Interviewer: The target is allophycocyanin: MLKQLSSLTVEADGRYATDRELQFLKDYFTSVDQRISAYEKVRDAADTILAEMEAEKNVRNQTEKEKLFYIGSDDRSQTCLRDMRGILRCSAAAMLIDDLERMRQAVLLWYYTIVRAFGYEKDTEIMYRLLEKLVDKHLTEEEAELMKPILQLNYTILR

The starting minibinder is: SSKAIKEYAKQNKEFFKSIDKLIKRIRKMIKEADDEDEEKEILIELLNSLEKVKELAKEQYKEFVKDNLN

The two are predicted to dock like this:
Amino acid sequence: MLKQLSSLTVEADGRYATDRELQFLKDYFTSVDQRISAYEKVRDAADTILAEMEAEKNVRNQTEKEKLFYIGSDDRSQTCLRDMRGILRCSAAAMLIDDLERMRQAVLLWYYTIVRAFGYEKDTEIMYRLLEKLVDKHLTEEEAELMKPILQLNYTILR
Amino acid sequence: SSKAIKEYAKQNKEFFKSIDKLIKRIRKMIKEADDEDEEKEILIELLNSLEKVKELAKEQYKEFVKDNLN
């Protein structure tokens, strides 16, 4: 999306739009209202979703020997949940503008180095997969399909 | 964190420049279109949606900056 927007603004300057340029705009227009709806729902539900994430993490940590987001006895889950809220909000924005590569380059590859530095690969995969499931509960099926590529990219990159 | 903040800011600046130019061009296309042209109504609806996308992206970026300056 962003690259196509930049090309349109340079190539279309001072002239009537070509059929190709109009087709690009029509294609984005097909989904834009659903993208707006999905974005607003994720924005408004973000704190609720993260509270659900924390609750599920706490239940798992009571029953599993390997505790999520621990380094020894040190519980780092609040930092990780704060980071997940930020990534969720950036993910919704990437979906809104249909630019997942920007999210990958600007956010996910950097956060990947953090996950590796702390050894959270397994923890991150579990929790970001759960995030997709919890986001889906707040969206229609069509809206969930729009969020799905970025939500799956999150745990694919960060695992 | 500072590196990610800088890169995200750069990408948002580029997006806002690009969408502003696109919005300006669509307004010009609407002005030049015949009132009976089917494409004129489609362009007006697209303009309204793009202005909403711009406002939502701006809102998210402002929250990102606020959350990451603390």

Designer: All structures and changes in binding here are predicted, not measured.

Interviewer: Is the E39S+L43I candidate predicted to bind more weakly than the starting design, or more strongly?

Designer: Much more weakly, most likely. Neither helix 2 position touches the target steadily, before or after. Yet the binder shifts, losing packing on target Y28, F29 and C90, so the effect may be indirect.

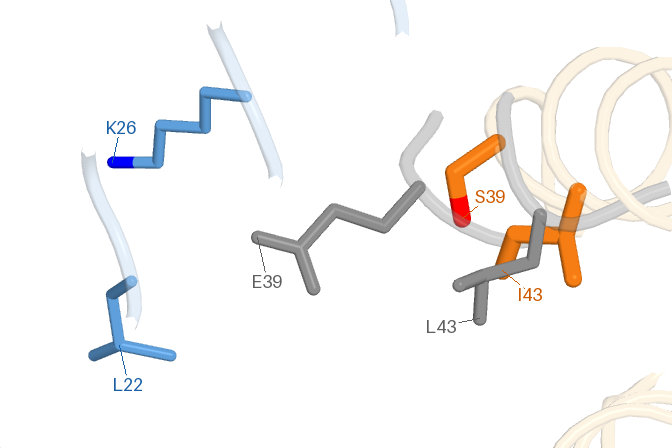
E39S+L43I near target L22 and K26, with old side chains gray, new ones orange and target residues blue. Throughout, dashed lines are the polar contacts of just the one model drawn; only those that persist from model to model count as bonds in the text.

Interviewer: Is S18A+L56I deleterious?

Designer: Yes, severely, by prediction; no reliable complex emerges. Binder S18 normally rests on target L5, and L56 against target I36, Y39 and E40. Isoleucine branches nearer the backbone and may fit that surface poorly, though either change could be responsible.

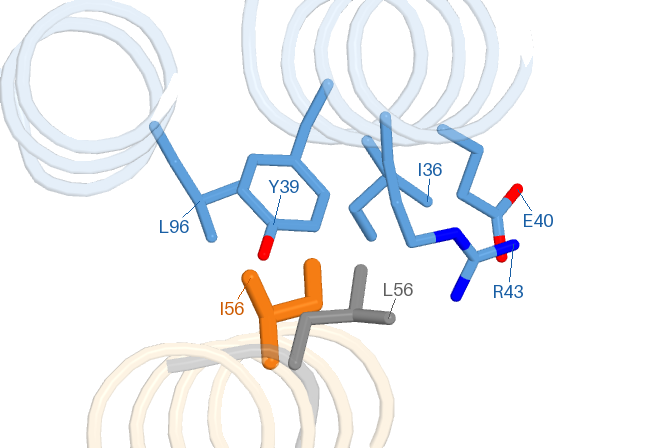
L56I overlaid on the earlier pose, beside target I36, Y39 and E40.

Interviewer: Which way does E7R+E63K shift predicted affinity?

Designer: Likely far downward, with no convincing placement. Binder E7 lies against target A106, and E63 pairs with target R89. Lysine would turn that attraction into repulsion, a plausible contributor.

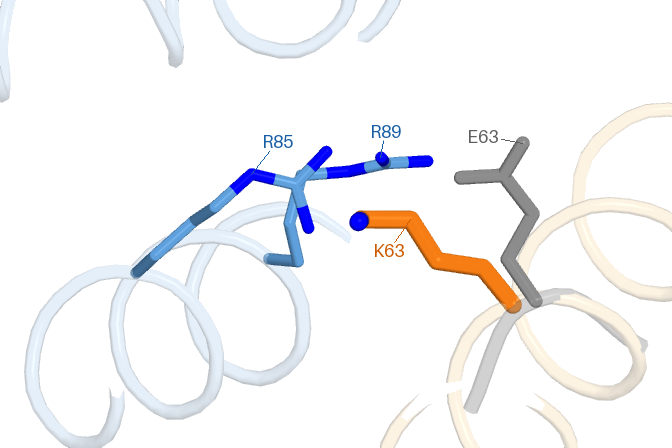
E63K overlaid on the earlier pose, beside target R85 and R89.

Interviewer: Is R25I+E39L likely to be harmful?

Designer: Yes, likely harmful. Binder R25 hydrogen-bonds to the backbone of target A12 and R15, which isoleucine's side chain cannot do. That may outweigh relieving the like charges of R25 and target R15. Position 39 still has no steady partner, and the binder shifts.

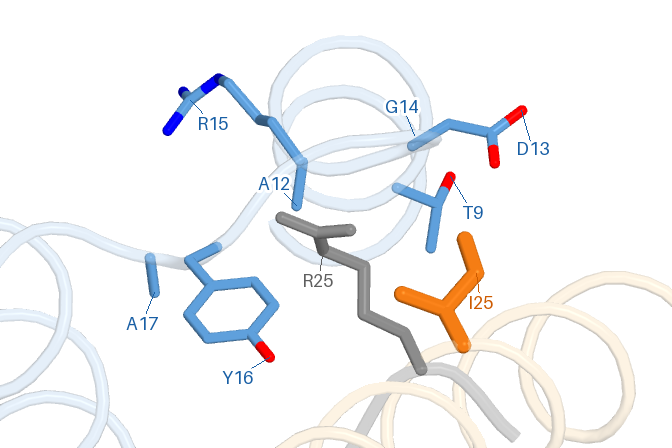
R25I near target A12, R15 and Y16.

Interviewer: Is F15Y+E39P expected to bind more weakly or more strongly?

Designer: Far more weakly, most likely; its position becomes uncertain. Binder F15 packs against target L2 and I97, greasy neighbours for an added hydroxyl. Proline could also disrupt helix 2.

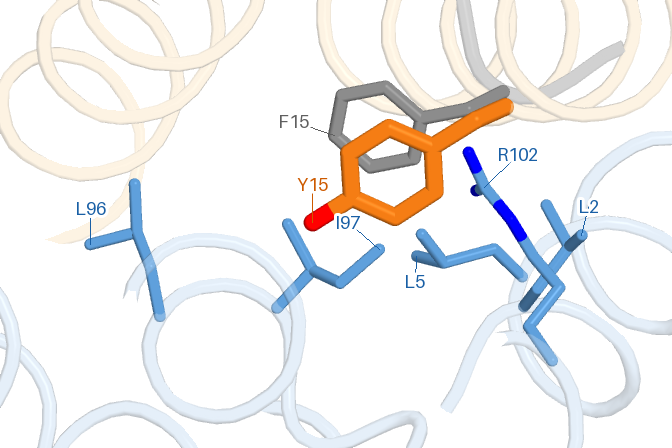
F15Y overlaid on the earlier pose, beside target L2 and I97.

Interviewer: Is E7W+Q11D deleterious?

Designer: Yes, strongly, in the prediction, and no dependable pose results. Tryptophan may crowd target A106, where binder E7 sits. Aspartate may be too short to reproduce binder Q11's packing and backbone hydrogen bond with target R102.

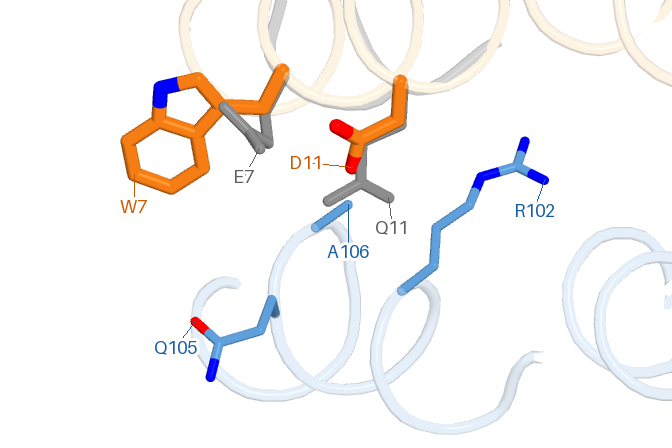
E7W+Q11D near target R102, Q105 and A106.

Interviewer: Where does V53T+E59I send the computed affinity?

Designer: Probably steeply down, without a credible complex. Threonine would bring a hydroxyl to where binder V53 meets hydrophobic target I36 and L96. Isoleucine cannot keep binder E59's salt bridge to target R43. Either could matter.

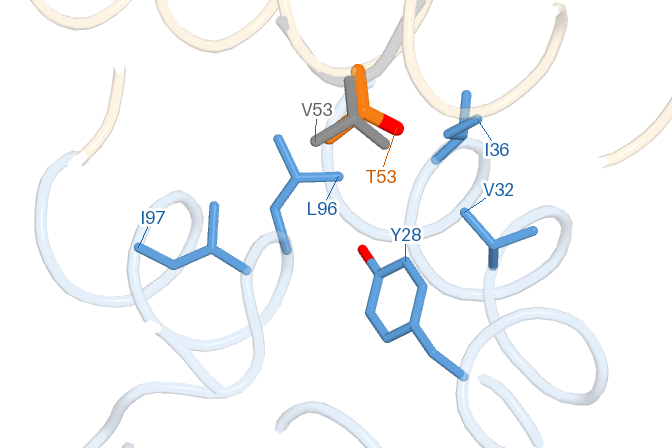
V53T overlaid on the earlier pose, beside target I36 and L96.

Interviewer: Is L22Y+S49V expected to hurt binding?

Designer: Yes, likely a great deal; the binder finds no clear placement. Tyrosine may overfill binder L22's spot against target L5 and L25. Binder S49 touches target V32 and hydrogen-bonds to D33, a bond valine cannot make.

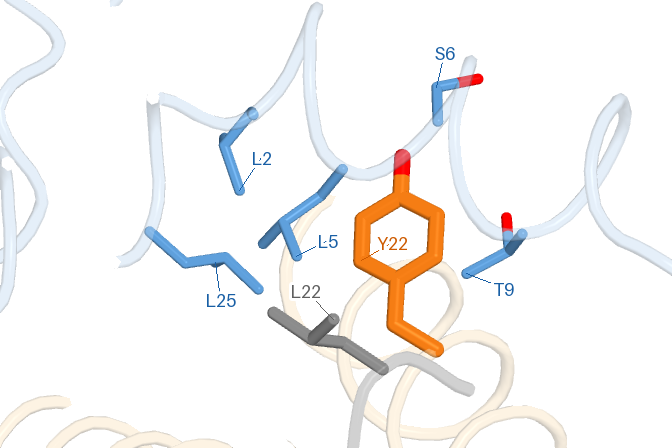
L22Y near target L5, T9 and L25.

Interviewer: Is A4M+K21A predicted to bind more weakly or more strongly?

Designer: More strongly, most likely, making it the best design so far. Binder A4 touches target W110, while the longer methionine also reaches V107. Position 21 stays against target T9, though binder L22 leaves target L5. Added hydrophobic packing is a plausible reason, but neither change is tested alone.

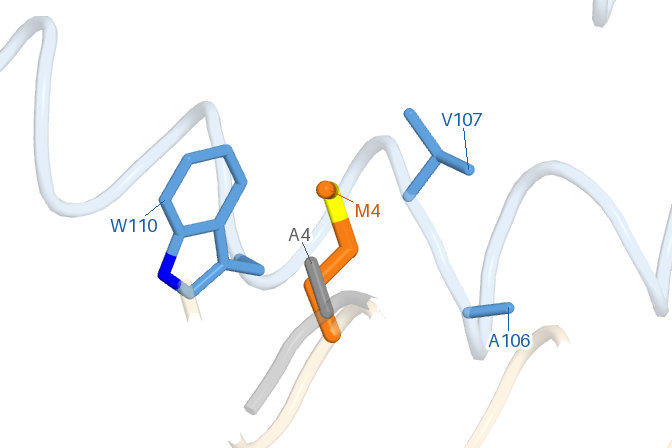
A4M beside target V107 and W110.

Interviewer: Is E14K+L43I deleterious?

Designer: No, it is predicted to be advantageous, and both changes carry forward. Position 14 gives up a faint touch on target L2, I43 grazes target Q4, and binder L56 loses target I36. These contacts don't explain the gain. L43I is tolerated here, which casts some suspicion on its earlier partner, E39S.

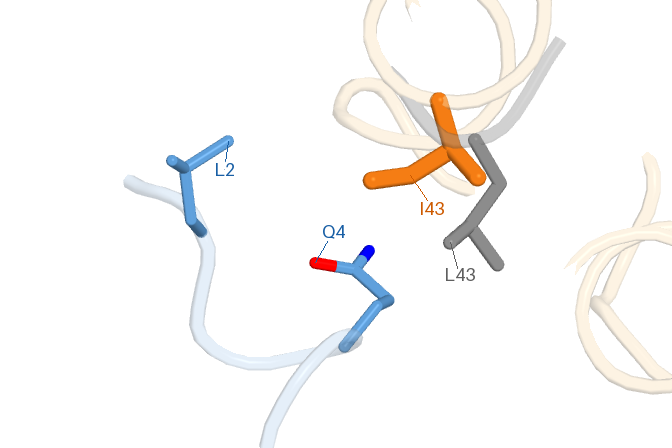
L43I near target L2 and Q4.

Interviewer: Which way does K40F+Q60L move predicted affinity?

Designer: Likely far below the best design so far, with no trustworthy pose. Binder K40 has no steady target partner, and Q60 rests on target A93. Both polar side chains become hydrophobic, but the contacts leave the cause unclear.

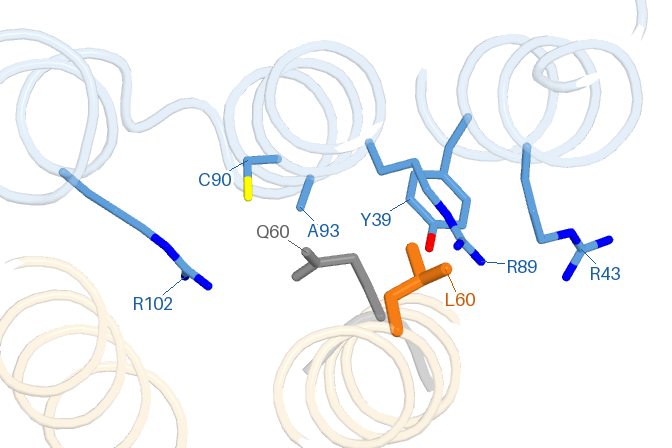
Q60L overlaid on the earlier pose, near target R89, C90 and A93.

Interviewer: Is M29F+V53I likely to be harmful?

Designer: Yes, likely harmful, despite some packing gained elsewhere. Binder M29 lies against target Q4, L5 and L8; the stiffer phenylalanine meets A17 instead. Binder I53 keeps valine's partners, target I36 and L96. The loss at 29 is the more visible suspect.

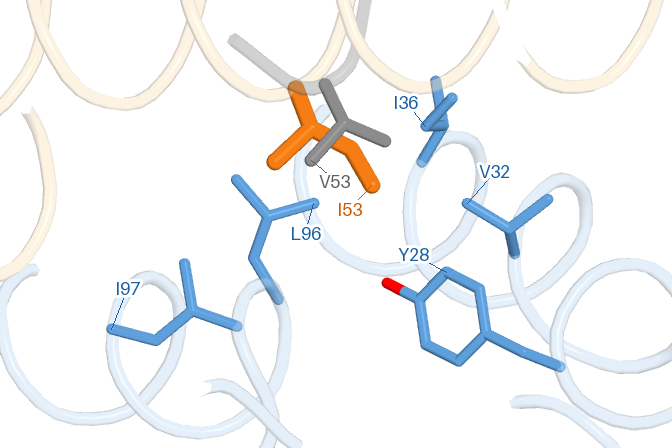
V53I beside target I36 and L96.

Interviewer: Is M4K+A57G expected to bind more weakly or more strongly?

Designer: Much more weakly, most likely, and in a different pose. Lysine loses binder M4's packing on target V107 and W110, a patch probably ill suited to its charge. Glycine loses A57's light touch on target L96 and may loosen helix 2.

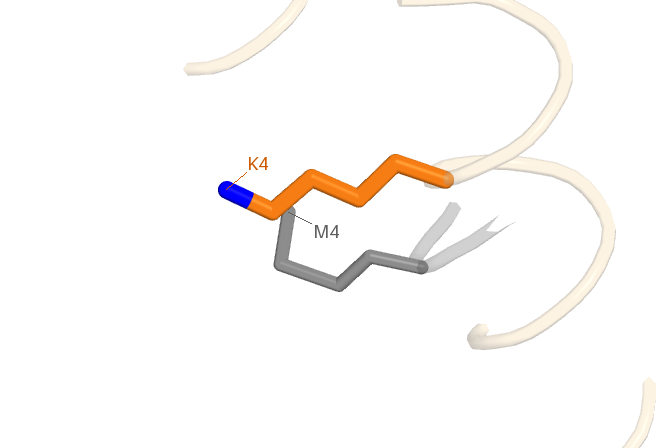
M4K with the old binder overlaid on the new pose, and no target residue close enough to draw.

Interviewer: Is L46M+E59F deleterious?

Designer: Yes, markedly, as modelled. Methionine keeps leucine's contact with target F29, but phenylalanine gives up binder E59's salt bridge to target R43 and finds no replacement. Binder S1 also leaves target W110. New packing on target L5 and I36 apparently cannot compensate.

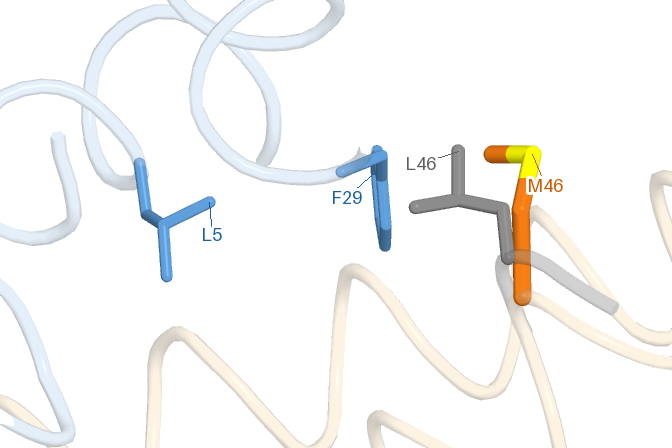
L46M near target L5 and F29.

Interviewer: In which direction does N12D+E39Y shift the modelled affinity?

Designer: Likely sharply downward; no reliable arrangement appears. Binder N12 only brushes target R102, while E39 now packs on target M1. Aspartate might seem to suit arginine, so the bulky tyrosine is suspect, but the pair cannot be separated.

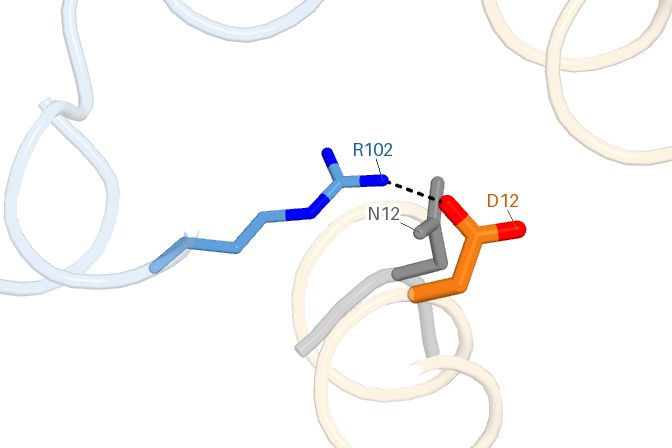
N12D near target R102.

Interviewer: Is N12H+L46Q likely to hurt?

Designer: No, it is likely beneficial and becomes the best design so far. Histidine brushes target R102 as asparagine does, and glutamine keeps leucine's contact with target F29. The unchanged partners don't explain the gain, but position 46 evidently accepts a polar side chain.

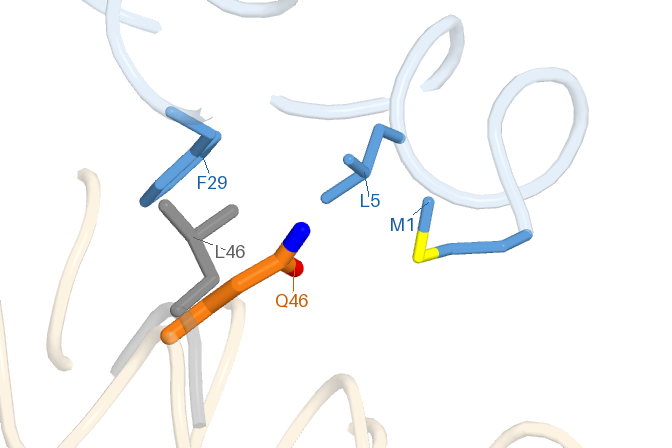
L46Q near target M1, L5 and F29.

Interviewer: Is M4Q+Y8I predicted to bind more weakly or more strongly?

Designer: Far more weakly, most likely. Glutamine hydrogen-bonds to target W110 but loses V107. Binder Y8 spans target C90, R102, A106 and V107, whereas isoleucine only skims A106 and V107. Binder F64 also leaves target C90, and D67 replaces E63 as target R89's salt-bridge partner. This patch seems to want broad hydrophobic cover.

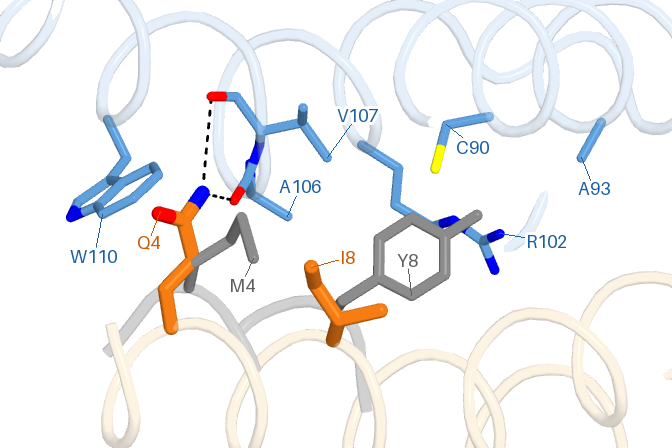
M4Q+Y8I near target C90, R102, A106, V107 and W110.

Interviewer: Is A57Q+Q60N deleterious?

Designer: No, it is predicted to be about neutral, and is not kept. Where alanine grazes target L96, binder Q57 packs on L96 and I97 and hydrogen-bonds to R102 and A93's backbone. Binder N60 stays on target A93 and bonds to R89's backbone. Losing binder E63's salt bridge to target R89 may offset these gains.

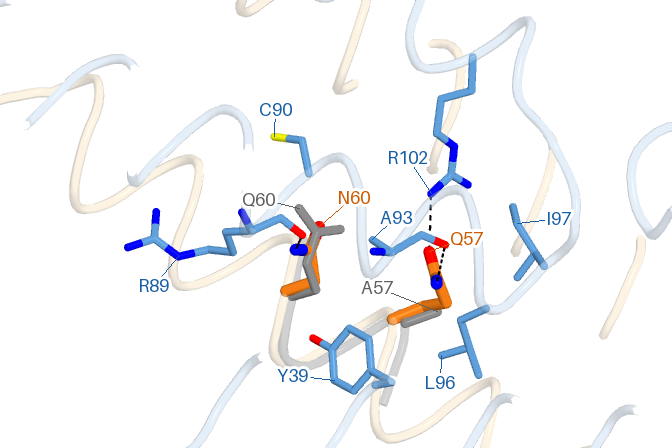
A57Q+Q60N near target R89, A93, L96, I97 and R102.

Interviewer: Which way does Y8Q+Q46M shift predicted affinity?

Designer: Likely far downward, and the binder sits differently. Glutamine abandons Y8's patch around target A106 and V107, just grazing D19. Position 46 moves from target F29 to M1, Y28 and I97. Losing the aromatic ring may unseat the binder, though methionine could contribute.

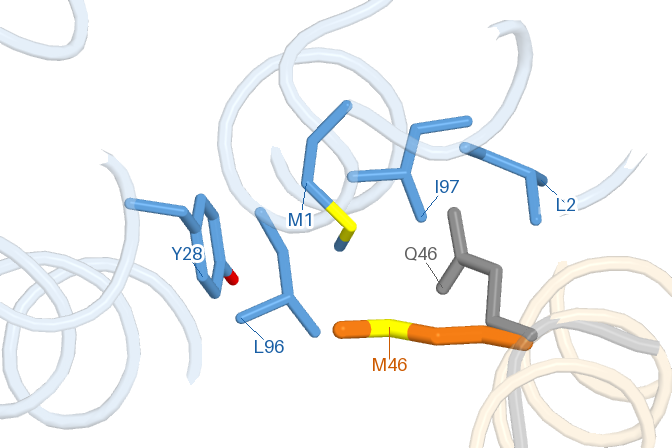
Q46M with the old binder overlaid on the new pose, near target M1, Y28 and I97.

Interviewer: Which design comes out best overall?

Designer: The one carrying A4M+N12H+E14K+K21A+L43I+L46Q, predicted to bind far better than the start, with a confidently modelled interface: SSKMIKEYAKQHKKFFKSIDALIKRIRKMIKEADDEDEEKEIIIEQLNSLEKVKELAKEQYKEFVKDNLN

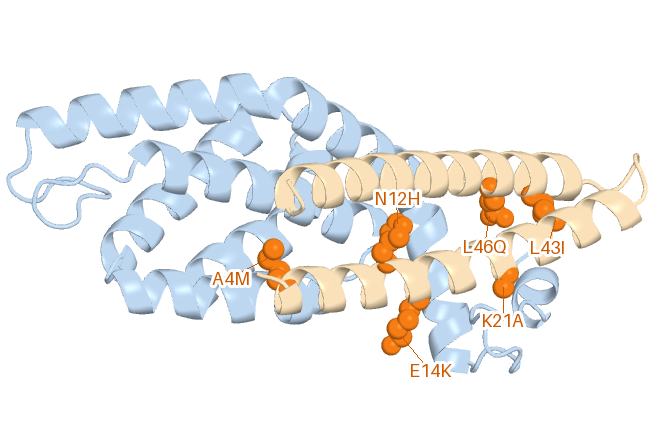
The final complex, with the target pale blue, the binder pale orange and changed side chains as orange spheres.

Interviewer: What does this target want from a binder?

Designer: Every change comes paired, so single-position advice is inference. On binder helix 1, the predictions favor methionine at 4 against target V107 and W110, tyrosine at 8 across C90, R102, A106 and V107, phenylalanine at 15 on I97, and leucine at 22 on L25. Binder E7 and Q11 are worth keeping against target A106 and R102.

On helix 2, they favor valine at 53 and leucine at 56 around target L96, with glutamine at 46 and leucine at 50 on target F29, and phenylalanine at 64 on target C90. Polar partners complete the interface: binder S49 with target D33, K52 with E40, E59 with R43, and E63 with R89.

The predictions argue against removing Y8's ring, putting a charge at 4, or replacing the acids at 59 and 63. Every candidate altering binder E39 also fares worse, despite its sparse contacts, and extra hydrogen bonds alone do not guarantee a predicted gain.